Engineer: The target is a SnoaL-like domain-containing protein from Bacteroidota.

Target sequence: MNNNQQVIERFYNAFQQLDYATMQDCYSDDIIFSDPVFGLLKGEEAKAMWEMLCKNARDFKLTYSNIELLDEEYATCKWTASYIFSKTGNKVENKIKAYMRFRDGKIIEHSDAFRLSTWLSQAMGWKGVLFGWTGFMKKAVQKNARKSLDAFMNKKG

Starting minibinder: GSKFNEEDLKFVRSFAYLMYRYGDTERELNGAKDFLLSQGVSKKEIDELFDYGKEHASDPMTEAQQKVYQEMQDVIKEAPFNYLQ

Folding the sequences together gives this model.
Amino acid sequence: MNNNQQVIERFYNAFQQLDYATMQDCYSDDIIFSDPVFGLLKGEEAKAMWEMLCKNARDFKLTYSNIELLDEEYATCKWTASYIFSKTGNKVENKIKAYMRFRDGKIIEHSDAFRLSTWLSQAMGWKGVLFGWTGFMKKAVQKNARKSLDAFMNKKG
Amino acid sequence: GSKFNEEDLKFVRSFAYLMYRYGDTERELNGAKDFLLSQGVSKKEIDELFDYGKEHASDPMTEAQQKVYQEMQDVIKEAPFNYLQ
Repeated sequence: MNNNQQVIERFYNAFQQLDYATMQDCYSDDIIFSDPVFGLLKGEEAKAMWEMLCKNARDFKLTYSNIELLDEEYATCKWTASYIFSKTGNKVENKIKAYMRFRDGKIIEHSDAFRLSTWLSQAMGWKGVLFGWTGFMKKAVQKNARKSLDAFMNKKG
Repeated sequence: GSKFNEEDLKFVRSFAYLMYRYGDTERELNGAKDFLLSQGVSKKEIDELFDYGKEHASDPMTEAQQKVYQEMQDVIKEAPFNYLQ
């Protein structure tokens, strides 16, 4: 049985329970993470990001599927986060494809791929589609996300 | 016909100002315009709304433009939590 599939299942089963400590244990200390919201995070930053998100979660639902073991090092998984965007009351289903690289039973690289504009359109309707075309919006989202993470880590540290 | 009422078009006019003020590229401008076309806004209306934004991009924000800018800021504040809520 491929240990990497079990690591993926452990990560997302933990995420469903907001068990960030287990999620963090799936990561190498040298983890490199990226997504459209935070950009590039390394090591403790990536681990702290999951802790921050889990601690802020309300009415969170997650499903995952389609674990694909591409080879001995690489795998993909699809997952969906479902929640209500507080500003509009609209339901959001953010569909993500995770790309993971493994070494010694740990995740050493993790990219989450989704379109920010698709999320914006679900959260805001047609206004979100317009905002999604702006480079300013994309840069501002990342800057704010990094600021929030930095503040979270400073309080812990 | 257009799916957009007068209030929607006022929002678009304010949004166009923000695109020019913050220096968005021609690709981004064309993408936004193409979306509006697909929603039934005429090319003439789109050109007028965006020409206004371009002409006034260096001006201080009006109250209407500030409201649209605030909507953008509200979304930005929630984006770090788009996986969770």

Analyst: Every structure and every effect on binding here is computed from a model's view of the interface, not measured.

Engineer: What do Phe15→Asn and Glu78→Val do to the binder?

Analyst: The rank is about the same, so the baseline stays. Asn15 gives up the ring's packing on target Phe131 but keeps Leu130 and hydrogen-bonds to Thr134, which may compensate. Val78 loses the glutamate's contacts with target Phe85 and Ser86.

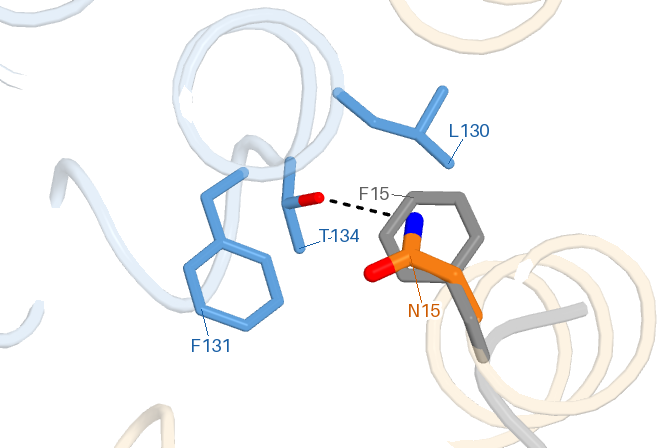
Phe15→Asn beside target Leu130, Phe131 and Thr134, with the old side chain gray, the new one orange and target residues blue. Throughout, dashed lines are the polar contacts of just the one model drawn; a bond that most other predictions lack is treated as absent in the text.

Engineer: And Ala32→Val with Asn82→Gln?

Analyst: That ranks higher and becomes the baseline. Val32, in the binder's second helix, packs against target Trp133, which alanine only grazed. In the tail loop, the longer Gln82 keeps a backbone hydrogen bond to target Tyr83 and also reaches Val37, Phe114 and Trp119. Either gain could be responsible.

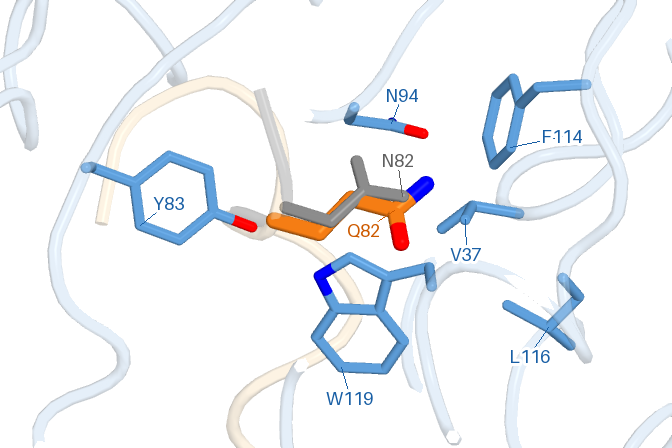
Asn82→Gln among target Val37, Tyr83, Phe114 and Trp119.

Engineer: What about Phe4→Val and Gln82→Trp?

Analyst: The design ranks far lower. Val4 hardly reaches target Trp126, where phenylalanine packed. Trp82 retains target Tyr83 and Trp119 but loses Val37 and Phe114, suggesting that a rigid ring fits less well than flexible glutamine.

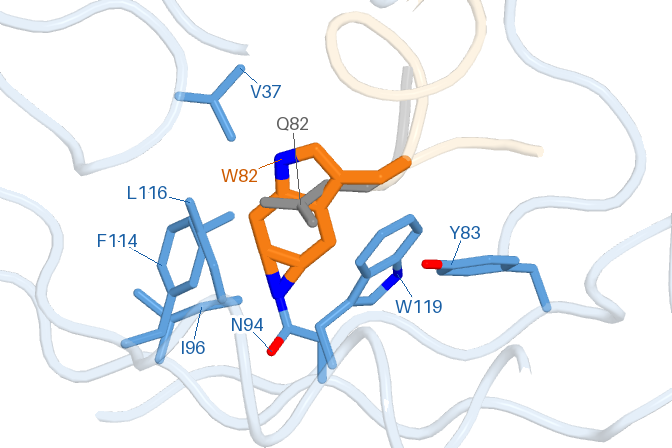
Gln82→Trp near target Val37, Tyr83, Phe114 and Trp119.

Engineer: Suppose the step is Phe4→Leu with Asp8→Tyr.

Analyst: It ranks lower. Tyr8 lies against target Trp126, as aspartate did, but Leu4 makes no lasting contact, and binder Phe35 loses Trp126 too. An aromatic ring at position 4 may help enclose that tryptophan, though neither replacement comes alone.

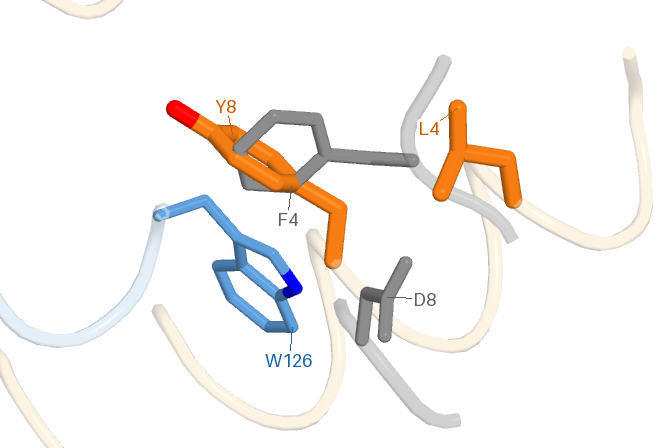
Phe4→Leu and Asp8→Tyr around target Trp126.

Engineer: How do Tyr83→Phe and Leu84→Phe fare in the binder's tail?

Analyst: Lower than the baseline. Without its hydroxyl, residue 83 cannot hydrogen-bond to target Asp35, and it shifts away from Ile96 and Phe114. Phe84 leaves leucine's contacts with target Phe15, Leu53 and Phe60, touching only Asn56 and Ala57. It may be too bulky for that hydrophobic pocket.

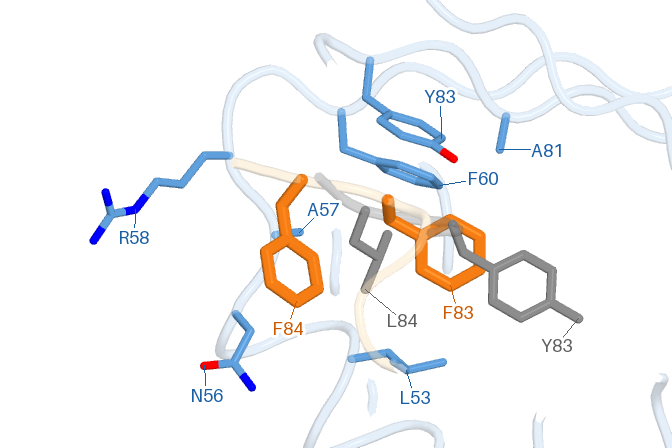
Binder Tyr83→Phe and Leu84→Phe with target Leu53, Asn56, Ala57 and Phe60.

Engineer: What comes of Met19→His and Gln85→Glu?

Analyst: They rank lower. His19, in the first helix, only brushes target Thr134, where methionine packed. Residue 85 stays peripheral, and its new negative charge forms no salt bridge with target Arg58. Binder Asp24 gains one with target Lys139, evidently without offsetting the losses.

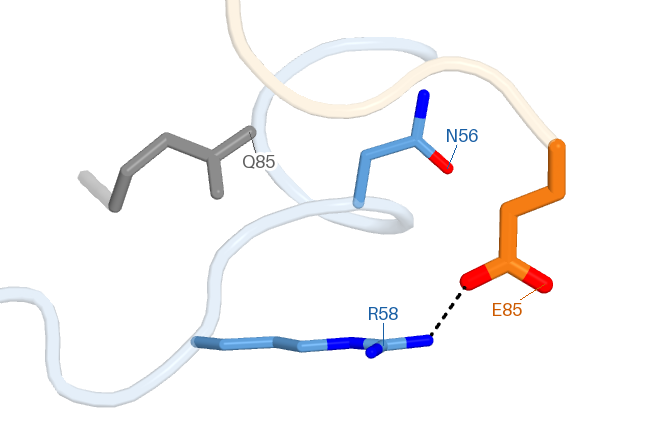
Gln85→Glu near target Asn56 and Arg58, with the old binder laid onto the new pose.

Engineer: Next, Tyr22→Asn and Phe81→Tyr?

Analyst: This pair ranks higher and is carried forward. Both keep their target partners: Phe136 for residue 22, and Met52, Leu53 and Asn56 for residue 81, so those contacts don't explain the gain. The tail may settle better, since Pro80 picks up target Phe38, Tyr83 meets target Trp50, and Gln82 adds a backbone hydrogen bond to target Asn94.

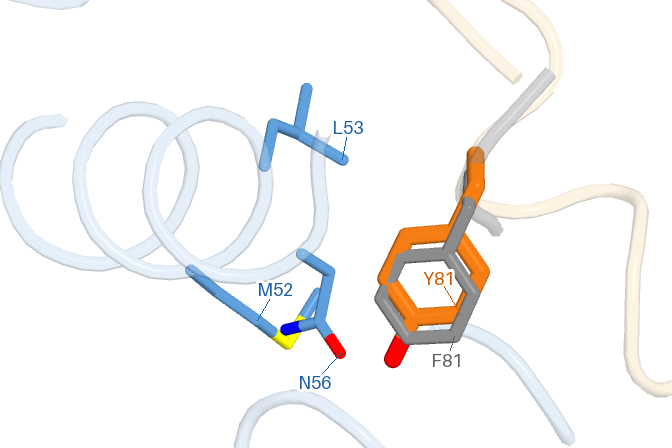
Phe81→Tyr against target Met52, Leu53 and Asn56.

Engineer: And Met19→Ala with Glu78→Arg?

Analyst: The rank drops. Arg78 keeps target Phe85 and adds a hydrogen bond to Ser86, but Ala19 is too short to pack on Thr134. Binder Glu28 also loses target Trp133 and Gly135. As with histidine, removing Met19 may loosen this patch.

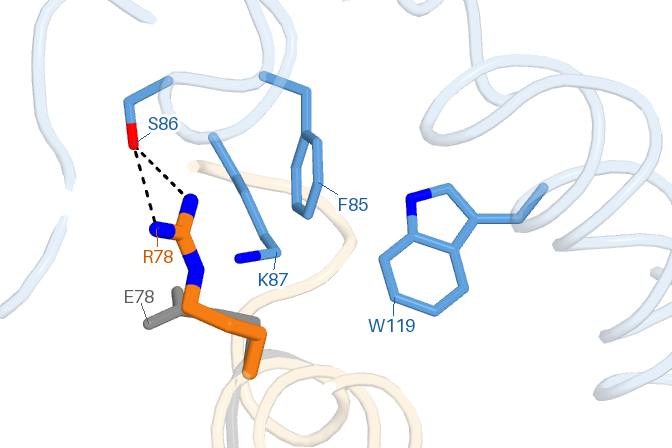
Glu78→Arg beside target Phe85, Ser86 and Lys87.

Engineer: Where do Asp74→Trp and Tyr81→Leu land?

Analyst: Far lower. Trp74, in the fourth helix, gains packing on target Phe85 and Lys87, but Leu81 loses Met52 and Leu53 and only skims Asn56. That target helix seems to suit a broad aromatic face, although the tryptophan could also be disrupting nearby packing.

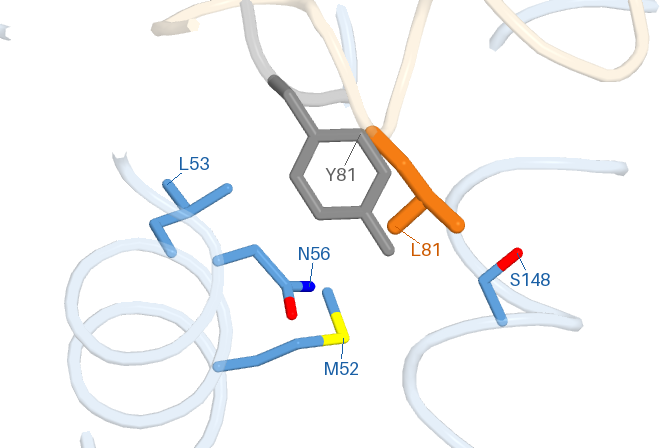
Tyr81→Leu near target Met52, Leu53, Asn56 and Ser148.

Engineer: What happens with Phe11→Val and Asp74→Asn?

Analyst: The result ranks far lower. In the first helix, Phe11 spans target Trp126, Lys127, Leu130 and Phe131, whereas valine reaches only Trp126. Residue 74 has little contact with target Lys87 before or after, so the missing ring is the likelier cause.

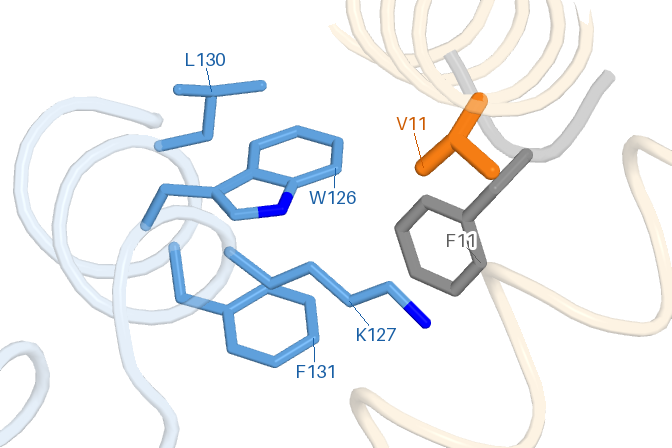
Phe11→Val facing target Trp126, Lys127, Leu130 and Phe131.

Engineer: How about Glu28→Leu and Leu84→Val?

Analyst: Together they rank higher, making a new baseline. Leu28 gives up a hydrogen bond to the backbone of target Gly135 but offers Trp133 a nonpolar partner, plausibly a better match. Val84 keeps target Phe15, Leu53, Ala57 and Phe60 with less bulk. Binder Gln82 also gains another hydrogen bond to target Asn94.

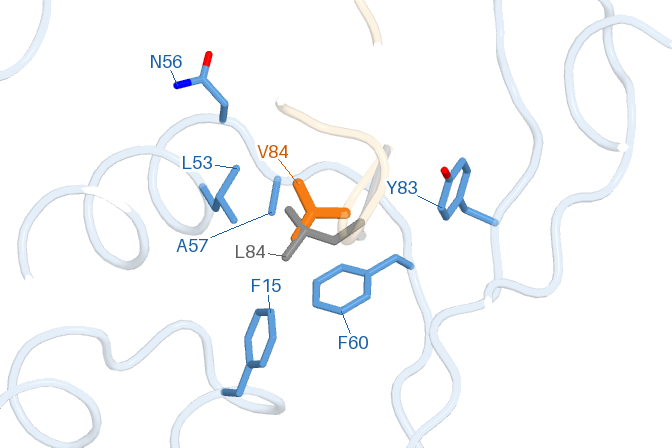
Leu84→Val among target Phe15, Leu53, Ala57 and Phe60.

Engineer: Then Met72→Val with Val84→Ile?

Analyst: That step ranks lower. Val72 keeps target Phe131 and Phe136 but loses methionine's reach to Thr134 and Met137. Ile84 adds target Asn56, yet the tail loses hydrogen bonds to target Asn94 and Arg58. Leucine was tolerated at 84, so size alone is an unlikely explanation.

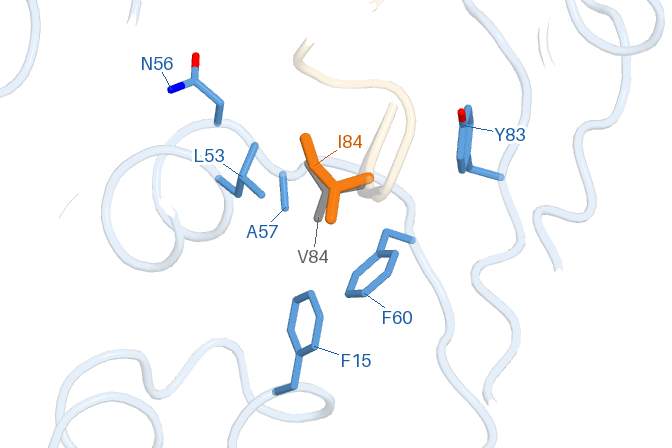
Val84→Ile with target Phe15, Leu53, Asn56, Ala57 and Phe60.

Engineer: What of Phe15→Arg and Ile76→Trp?

Analyst: They rank far lower, and the binder cannot be placed reliably, so its new contacts are unknown. Binder Phe15 lay on target Leu130, Phe131 and Thr134, and Ile76 on Met137, Ala140, Val141 and Asn144. A charge on the first surface or extra bulk on the second could be responsible.

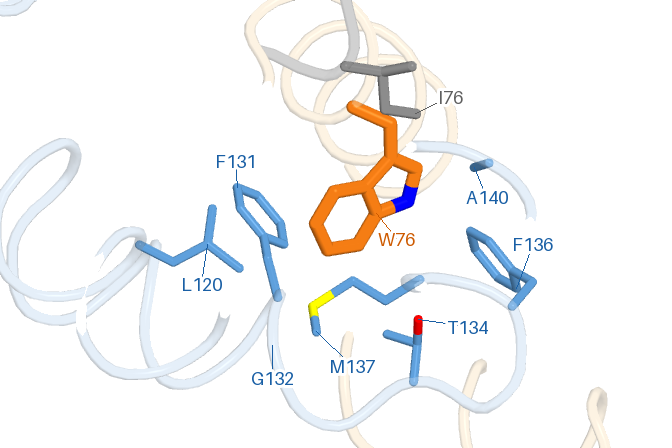
Ile76→Trp near target Phe131, Phe136, Met137 and Ala140.

Engineer: And Asp24→Ser with Val32→Ala?

Analyst: The design slips lower. Ser24, in a loop, loses aspartate's packing on target Thr134 and its hydrogen bond to the Gly135 backbone. Ala32 still meets target Trp133, so the loop's lost anchor seems the more probable cause.

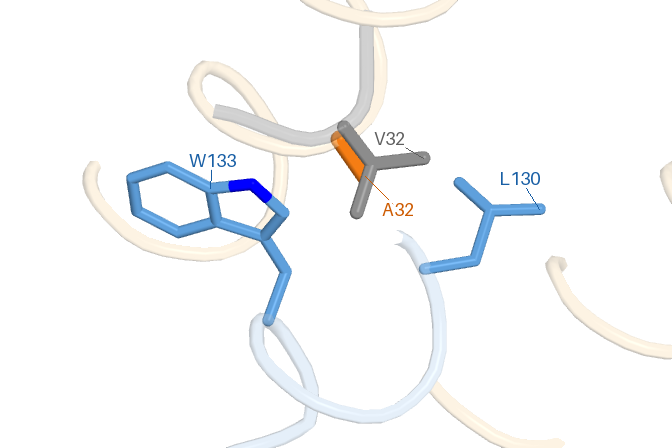
Val32→Ala beside target Leu130 and Trp133.

Engineer: What do Glu71→Lys and Lys77→Ile do?

Analyst: They rank far lower. Glu71's salt bridge with target Lys127 gives way to neighboring positive charges, while residue 77 remains marginal at target Asn144. The bridge vanished in the first step with no net change, so repulsion may matter more than its loss.

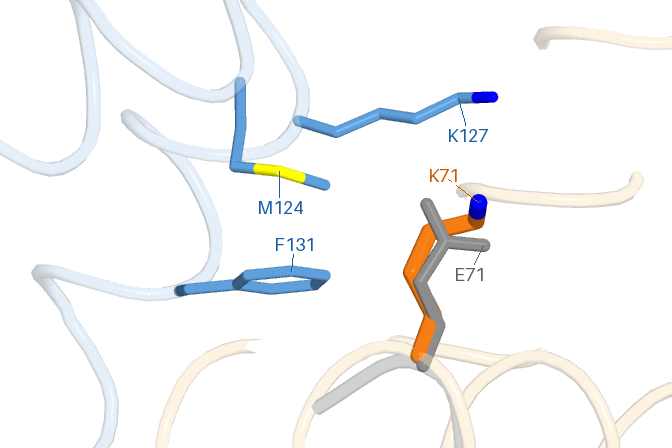
Glu71→Lys near target Met124, Lys127 and Phe131.

Engineer: Which design is best overall?

Analyst: The one carrying Tyr22→Asn, Glu28→Leu, Ala32→Val, Phe81→Tyr, Asn82→Gln and Leu84→Val. It ranks far higher than the start, with a confidently predicted interface.

Its sequence: GSKFNEEDLKFVRSFAYLMYRNGDTERLLNGVKDFLLSQGVSKKEIDELFDYGKEHASDPMTEAQQKVYQEMQDVIKEAPYQYVQ

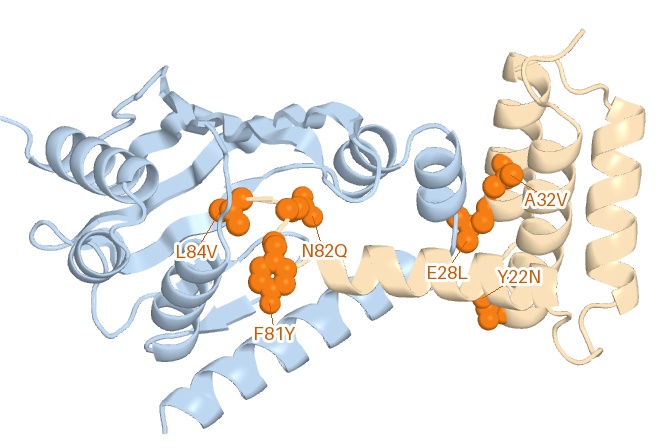
The whole final complex, with the target pale blue, the binder pale orange and the changed side chains as orange spheres.

Engineer: So what does this target want from a binder?

Analyst: The predictions favor covering two regions, though paired edits leave individual credit uncertain. For the target's hydrophobic stretch from Trp126 to Val141, they favor aromatic binder residues at 4 and 11, methionines at 19 and 72, and aliphatic side chains at 28, 32 and 76. Asp24 bonds to the target's backbone, and Glu71 complements target Lys127.

For the target's pocket, they favor a binder tail with an aromatic at 81, flexible glutamine at 82, tyrosine at 83 to hydrogen-bond with target Asp35 and Asp112, and compact valine at 84.

They argue against shrinking those aromatics and methionines, placing bulky rings at 76, 82 or 84, and putting positive charge at 15 or 71.